Substitutions in a nanobody designed against CusF

The target is the Cu(I)/Ag(I) efflux system protein CusF from Pseudomonadaceae.

Target sequence: MNLAHFALATVLLLPTAQAAETATTPAVNQQPTVQTASVTGTVQKLMPEKNRIVIAHGPVPALGWPAMTMGFKATPAQIASLAPGDRIAFEFRSTGMRSTILRIEKR

Starting nanobody, numbered sequentially along the chain: QLQLVESGGGLVQAGGSMRLSCAASGTISNYLVGWHRQAPGKQRELVAKINSDGFSYDDSVKGRFTISRDNTKNTVYLQMNSLKVEDTAVYYCAAGDIDDDYRIYWGQGTQVTVSS

Predicted starting complex, target first:
């Protein structure tokens, strides 16, 4: 009269192999594609219509860069306070071929 | 519009050497030129870059690869020595004009396969 209650469905959610999640604790990407650094330099050319500054920057040892003249993306507001020949200190992010100003200060 | 053509790839045994060339359709003296590679299933990564002021390398190739340029031929080279199986990838040349709208021109790539 009460045996139907013993059909224990095996509720067991025994986690399948999925429970063996690869552990991934934040396995960081071993090959960063974007890097951040700070450097000083001299403004060579301003191109506000293109959101760009050409800067002759000093060495960037953290990235292995020598002193180079390169273009950096910047906002019109960042550009508006600058003139060719200005000395600046700035922080940027880069993939190596493309670089964007994060912060900039006139010296 | 600048066109870039890579050449020099192929099959090579580990420990061997190979030289890649990137021929440009026009003057490249005002360009930053970079060699990139993309292994199967991986993101494309910058390996080396050069302009009139200097050059730099990714740490994984430093001491083994040398980037150089010949402005009279509008050509950039990548000399690859002590090749490892991990260097197997499609190698791409890219160029960015310092004065342009941040445009990057890309070649079609050349396969480098390093066998063990």
């Amino acid at each position: 009269m009460n045996l139907a209650h013993f059909a224990l469905a095996t509720v067991l959610l025994l986690p399948t192999a999925q429970a063996a999640e690869t552990a991934t604790t934040p396995a960081v990407n071993q090959q960063p594609t974007v890097q951040t650094a700070s450097v000083t330099g001299t403004v060579q050319k301003l191109m506000p219509e293109k959101n760009r500054i050409v800067i002759a920057h000093g060495p960037v040892p953290a990235l292995g860069w020598p002193a180079m003249t390169m273009g950096f993306k910047a906002t019109p507001a960042q550009i508006a306070s600058l003139a060719p020949g200005d000395r600046i200190a700035f922080e940027f992010r880069s993939t190596g071929m493309r670089s964007t100003i994060l912060r900039i200060e006139k010296r | 519009q600048l066109q870039l053509v890579e050449s020099g790839g192929g099959l090579v045994q580990a420990g061997g050497s190979m030289r890649l060339s990137c021929a440009a359709s026009g003057t490249i003296s005002n360009y930053l030129v970079g060699w990139h590679r993309q292994a199967p299933g991986k993101q494309r990564e910058l390996v080396a870059k050069i302009n009139s002021d200097g050059f730099s390398y990714d740490d994984s190739v430093k001491g083994r690869f040398t980037i150089s340029r010949d402005n009279t031929k509008n050509t950039v080279y990548l000399q690859m020595n002590s090749l490892k199986v991990e260097d197997t990838a499609v190698y791409y040349c890219a160029a960015g004009d310092i004065d342009d709208d941040y445009r990057i021109y890309w070649g079609q790539g050349t396969q480098v396969t390093v066998s063990s």

All structures here are predicted, and every change in binding is a computational model's assessment of those structures rather than a measurement.

Round 1. What happens when the starting nanobody, the first parent, receives S56L/D101E?

Prediction: The variant comes out behind. In the parent, S56 in CDR2 grazes target G64, W65 and P66, and D101 in CDR3 grazes target K50 and R52. The variant cannot be placed reliably, so its contacts offer no explanation.

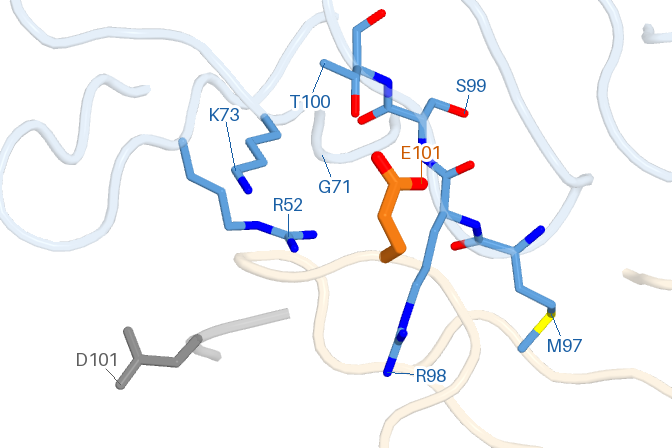
D101E laid onto the parent's pose near target R52, K73 and R98, with the old side chain gray, the new one orange and target residues blue. In every panel, a dashed line is a polar contact in that particular model; only those that persist from model to model count as bonds in the text.

Round 2. How does V33A/D100E compare with the parent?

Prediction: It is inferior by the score. V33 in CDR1 has only marginal contact with target M97, as does D100 in CDR3 with target K50 and R52. One side chain shrinks and the other lengthens without changing charge, but an uncertain pose leaves the cause open.

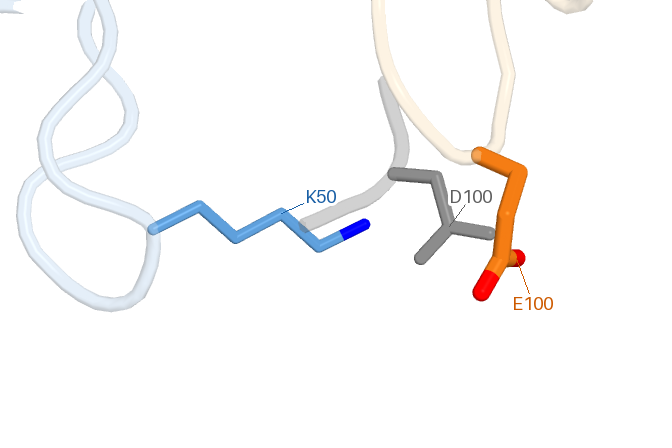
D100E beside target K50.

Round 3. What is the effect of G54Y/A95V?

Prediction: The predicted effect is negative. G54 in CDR2 skims target P66 and M68, while A95 in CDR3 skims target M97. Both substitutions add bulk where there may be little room, although no dependable pose is available to support that inference.

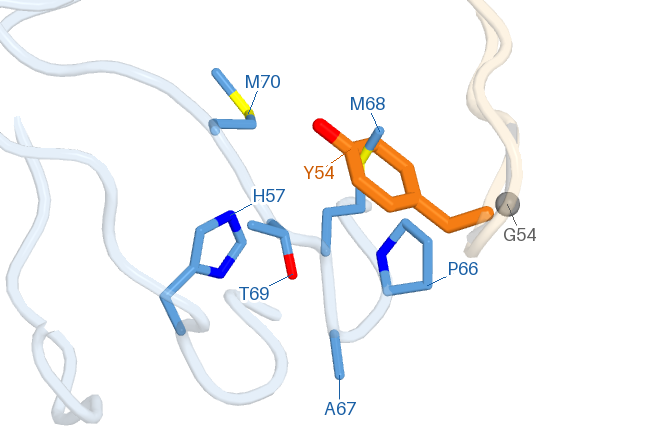
G54Y superimposed on the parent's pose, with target P66, M68 and T69.

Round 4. How does I104M fare?

Prediction: It is computed to be unfavorable. I104 in CDR3 rests against target M97 and R98. Methionine is also hydrophobic, though unbranched and more flexible, and its placement here is too uncertain to explain the result.

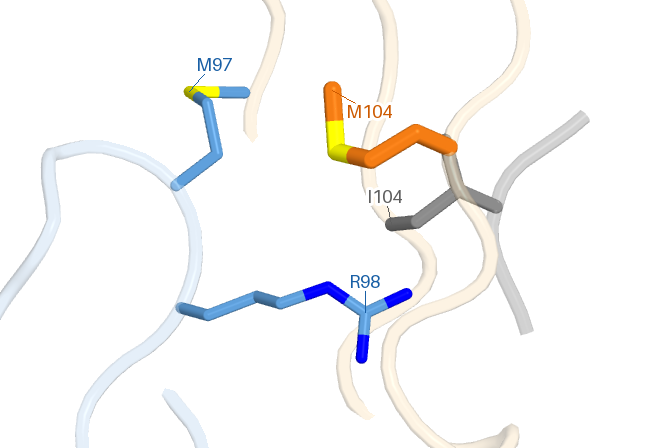
I104M next to target M97 and R98.

Round 5. What does G96I/Y102D do?

Prediction: It comes out far ahead and becomes the parent. In CDR3, G96 scarcely reaches target M97, whereas I96 supplies a hydrophobic side chain that lies against target R98. Y102 leans on target R52 and R98 and hydrogen-bonds to the backbone of target S99, while D102 only brushes target K73 and R98.

Elsewhere, framework Q43 gains a hydrogen bond to the backbone of target Q31, and the nanobody's I98 and I104 lose their packing with target M70 and M97, respectively. The added packing at position 96 and an acidic group near basic target residues may both help, but their contributions cannot be separated.

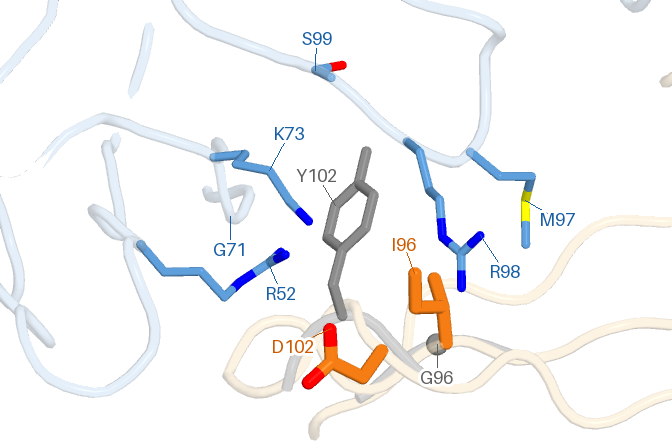
G96I/Y102D among target R52, K73, M97, R98 and S99.

Round 6. Where does D99N/R103P stand against this parent?

Prediction: It falls far behind. In this parent, D99 in CDR3 forms a salt bridge with target K45 and touches target M47. Neutral N99 keeps only the M47 contact. Nanobody position 103 remains at the fringe of target R98, and the pose shifts. The lost charge pair is a plausible cause, though proline may also constrain the loop.

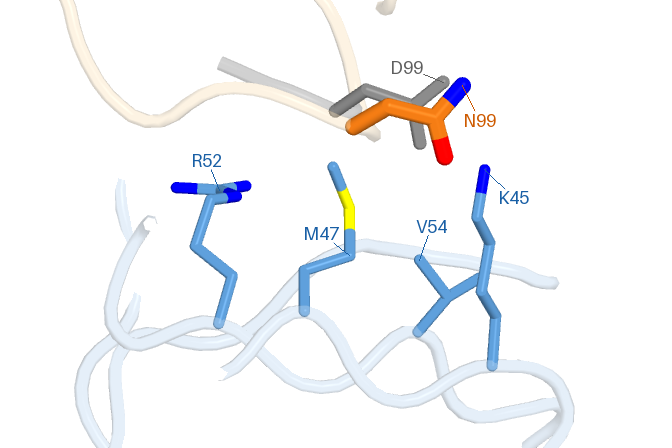
D99N with target K45, M47, R52 and V54.

Round 7. What follows from G34Y/I96L?

Prediction: The pair is computed to be unfavorable. G34 in CDR1 hardly meets target M97, whereas Y34 presses against it and hydrogen-bonds to its backbone. Nanobody residue 96 switches from target R98 to M97. The nanobody's L32, D100 and I104 gain contacts with target M70, K50 and M97, respectively, but its L32 and L46 lose M97 and its Q43 loses the bond to target Q31. The new contacts may not repay those they displace.

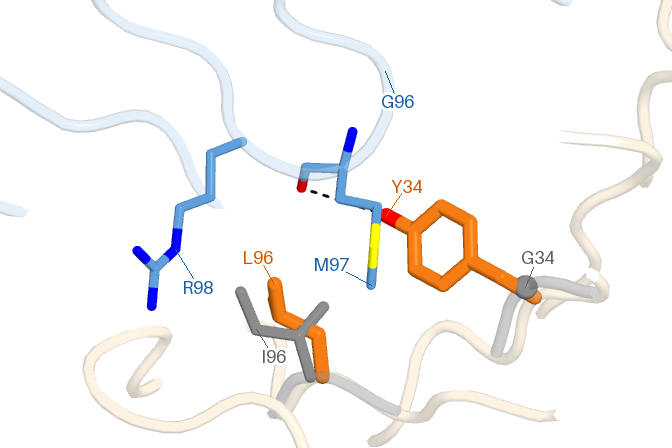
G34Y/I96L around target G96, M97 and R98.

Round 8. How does the parent respond to G34H?

Prediction: The predicted effect is strongly negative. Histidine makes the contact with target M97 that glycine largely lacks, and nanobody I96 and I104 also reach that methionine. However, nanobody L32 and L46 lose it, and L46 loses target G96 too. This suggests that glycine leaves room for M97 to settle among its existing partners.

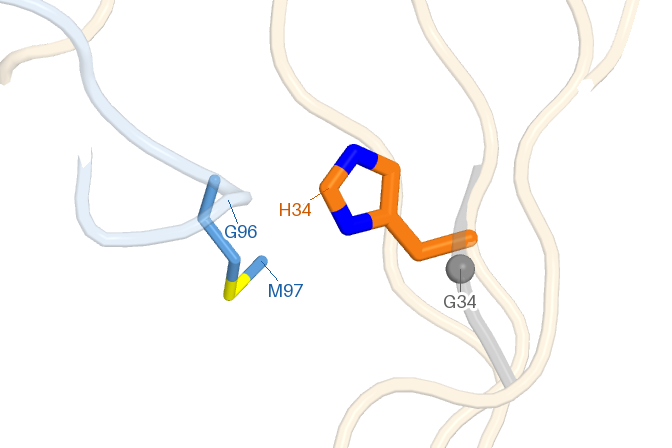
G34H beside target G96 and M97.

Round 9. What difference does D53R make?

Prediction: The variant is far inferior by the score. D53 in CDR2 sits against target M68 and hydrogen-bonds to both the backbone and side chain of target T69. Arginine touches T69 without either bond, and nanobody N51 loses its packing with target M68. A long, positive side chain seems a poor substitute for a short hydrogen-bond acceptor here.

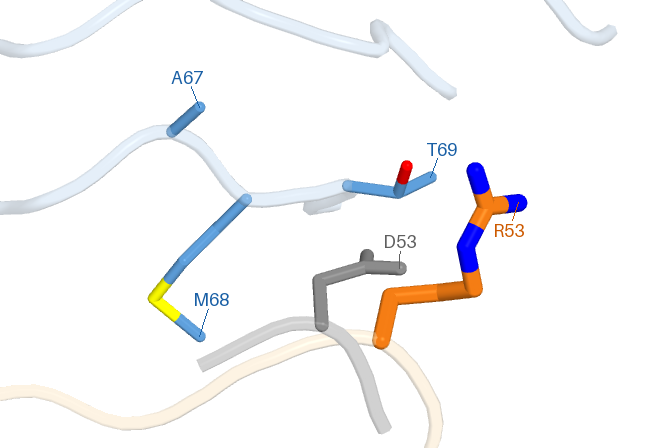
D53R alongside target A67, M68 and T69.

Round 10. How does D53G/F55T turn out?

Prediction: It comes out behind. G53 gives up aspartate's packing with target M68 and its bonds to target T69, leaving a faint contact with target A67. Nanobody position 55 only skims target P66 before and after. The missing bonds are a likely cause, though a cost from F55T cannot be excluded.

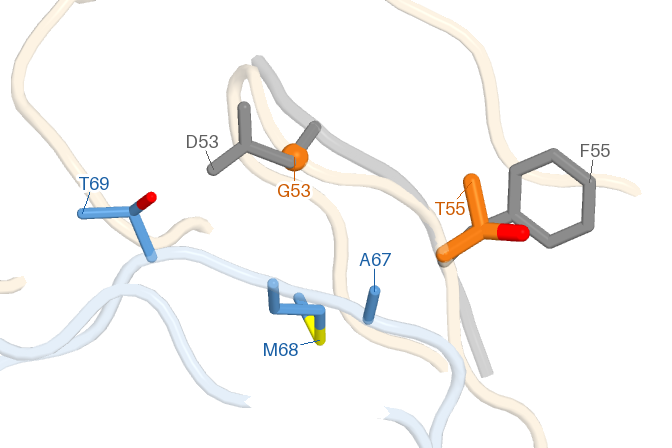
D53G/F55T near target A67, M68 and T69.

Round 11. What happens with I96W?

Prediction: The substitution is computed to be unfavorable. Nanobody I96 lies against target R98, while tryptophan spreads across target R52, M97 and R98. The contacts alone do not explain the decline; perhaps the large, rigid ring fits less comfortably than isoleucine.

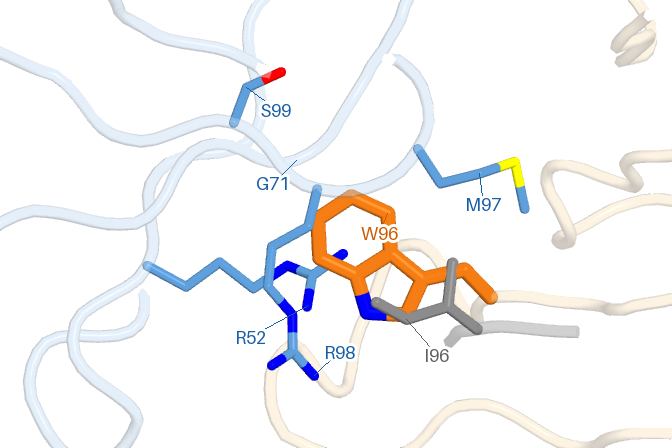
I96W among target R52, M97 and R98.

Round 12. Where does K49F/D53I rank?

Prediction: It lands far behind the parent. K49 in CDR2 rests on target W65 and hydrogen-bonds to the backbone of target G96. F49 keeps W65 and adds target M68 but cannot make that bond. Likewise, I53 touches target M68 and T69 without aspartate's bonds. The pose shifts, nanobody S56 gains a bond to the backbone of target G64, and nanobody N51 loses its M68 contact. Nonpolar contact apparently does not make up for the lost polar anchors.

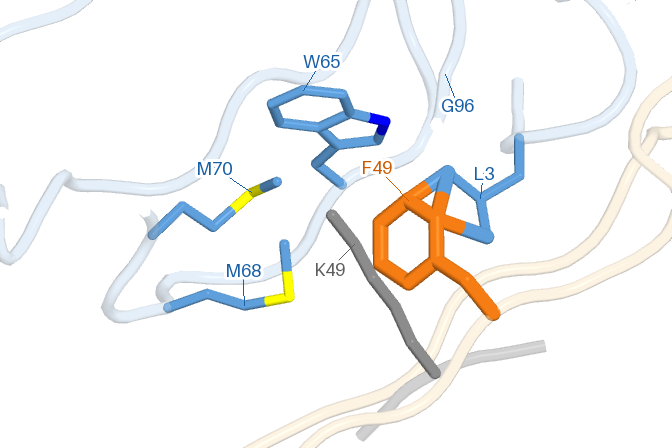
K49F with target W65, M68, M70 and G96.

Round 13. What is the result of I98D?

Prediction: The predicted effect is large and negative. I98 in CDR3 makes only glancing contact with target R52, V54, T69 and G71, and the variant has no reliable pose. These contacts do not account for so large a change. Isoleucine may support the loop's shape, or a charge may be costly to bury here.

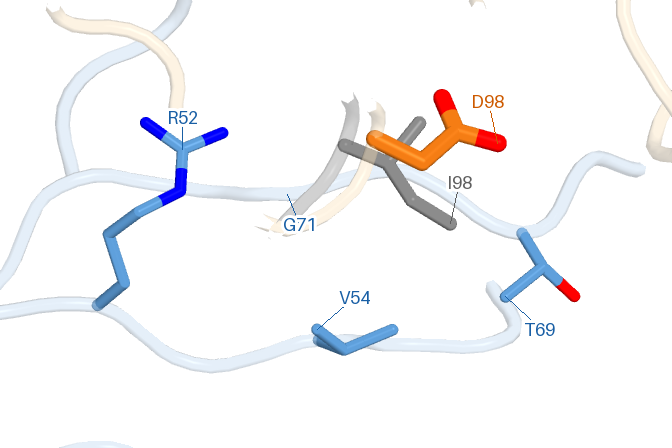
I98D overlaid on the parent's pose, with target R52, V54, T69 and G71.

Round 14. How does D99E compare?

Prediction: It is superior by the score and is carried forward. E99 retains the salt bridge with target K45 and the contact with target M47, and now also lies along K45. Nanobody I96 gains packing with target M97, as does nanobody D101 with target R98. The extra methylene probably improves reach while preserving the charge pair.

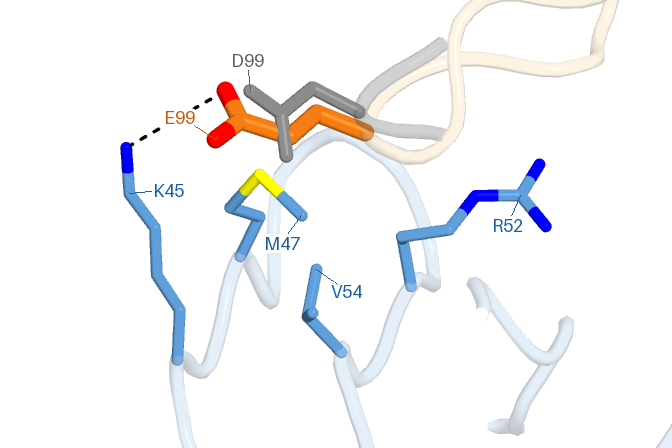
D99E next to target K45 and M47.

Round 15. What does L32V/N51S do to this parent?

Prediction: It is computed to be highly unfavorable. In CDR1, V32 still meets target M97 as leucine does. In CDR2, N51 contacts target M68 and hydrogen-bonds to the backbone of target T69, but the shorter serine scarcely reaches either. The pose moves, with nanobody K49 gaining target M68 and the backbone of nanobody I98 bonding to target R52. Losing the T69 bond may be responsible, but neither substitution is tested alone.

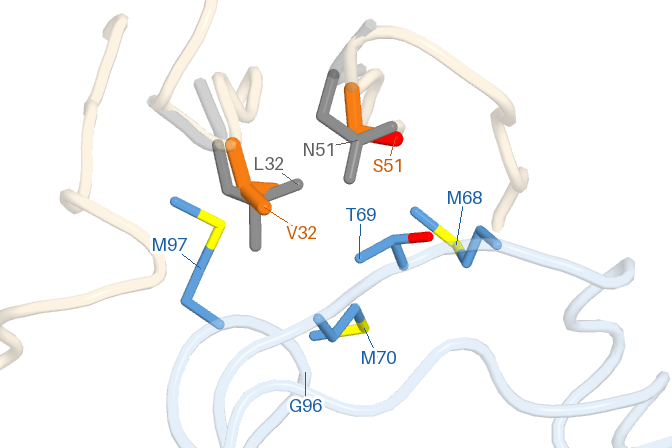
L32V/N51S near target M68, T69 and M97.

Round 16. How does D101W fare?

Prediction: It comes out behind. Nanobody D101 contacts target R52 and R98, forms a salt bridge with R52, and bonds to R98 through its own backbone. Tryptophan keeps all but the salt bridge and extends to target K73 and S99. Nanobody I98 gains a backbone bond to R52, while nanobody I96 loses target M97. Charge pairing seems to matter more here than added surface.

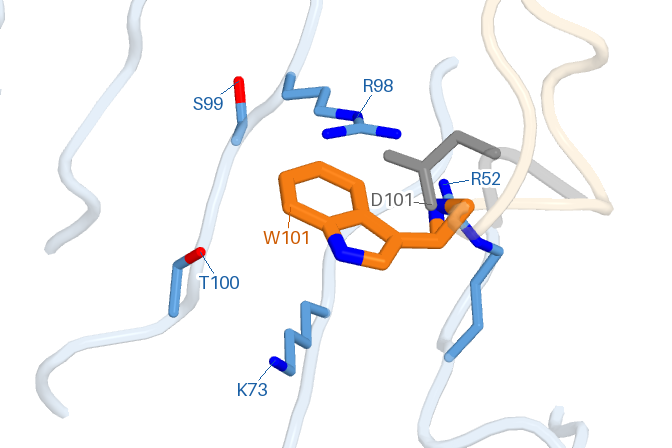
D101W with target R52, K73, R98 and S99, the parent laid onto the variant's pose.

Round 17. What is the effect of L32I/D53Y?

Prediction: The variant is markedly inferior by the score. I32 keeps leucine's contact with target M97 and adds target M70. Y53 still lies against target M68 and T69, but both of aspartate's hydrogen bonds to T69 disappear. This fits the earlier results at position 53, although L32I may contribute.

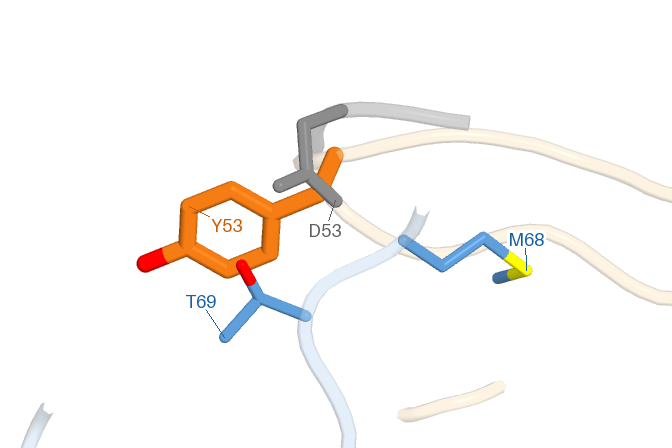
D53Y beside target M68 and T69.

Round 18. Where does D53T/I104M stand?

Prediction: It comes out far ahead and becomes the parent. T53 keeps the packing with target M68 and T69 and the hydrogen bond to the T69 backbone, giving up the bond to that residue's side chain. M104 reaches target M97 as well as R98, where I104 meets only R98. Nanobody D101 loses its packing with target R52.

Threonine is the only replacement tried at position 53 that preserves the backbone bond, which suggests that this bond is the more important of the two. I104M alone is unfavorable in round 4, but on a different parent, so the gain here cannot be assigned to either substitution.

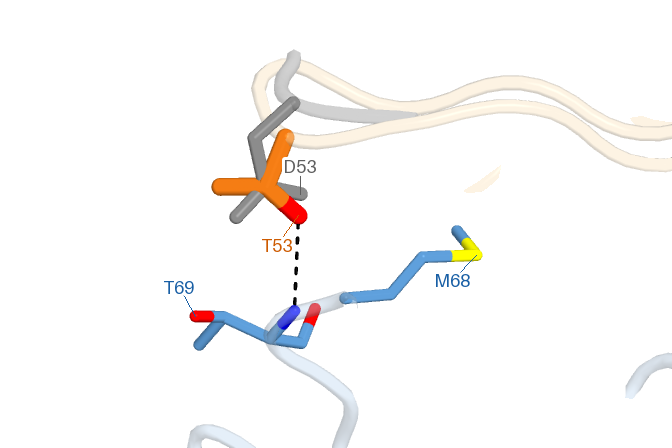
D53T beside target M68 and T69.

Round 19. What follows from G34W?

Prediction: The predicted effect is strongly negative. Where glycine only grazes target M97, tryptophan presses on target G96 and M97. Nanobody L32 loses M97, nanobody K49 loses its bond to the backbone of target G96, and nanobody S56 loses target W65. As with tyrosine and histidine, the ring appears to displace useful contacts.

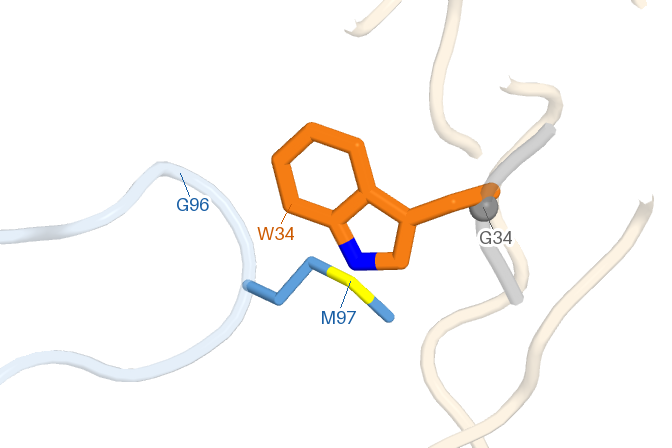
G34W against target G96 and M97.

The best design overall carries D53T/G96I/D99E/Y102D/I104M. It comes out far ahead of the start in the prediction, and its interface is modelled with confidence.

Final sequence: QLQLVESGGGLVQAGGSMRLSCAASGTISNYLVGWHRQAPGKQRELVAKINSTGFSYDDSVKGRFTISRDNTKNTVYLQMNSLKVEDTAVYYCAAIDIEDDDRMYWGQGTQVTVSS

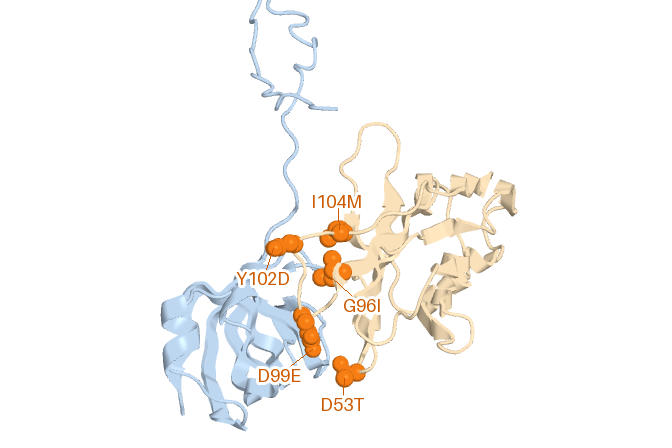
The whole final complex, with CusF pale blue, the nanobody pale orange and side chains that differ from the start as orange spheres.

Against CusF, the predictions favor a binder that surrounds target M97 with mostly hydrophobic side chains, here L32, H36, L46, I96 and M104. They also favor polar groups that reach the target's backbone. Nanobody N51 and T53 bond to target T69, nanobody Q43 bonds to target Q31, and nanobody K49 bonds to target G96 while joining S56 against target W65.

In CDR3, the predictions favor acidic residues facing the target's basic ones. E99 pairs with target K45, D100 with target K50, and D101 and D102 with target R52.

They disfavor rings at nanobody positions 34, 96 and 101, aspartate in place of nanobody I98, and variants that give up the hydrogen bonds from positions 49, 51 or 53 to the target's backbone. Several larger side chains touch more of CusF and still come out behind, so a new contact is best weighed against the bonds and packing it displaces.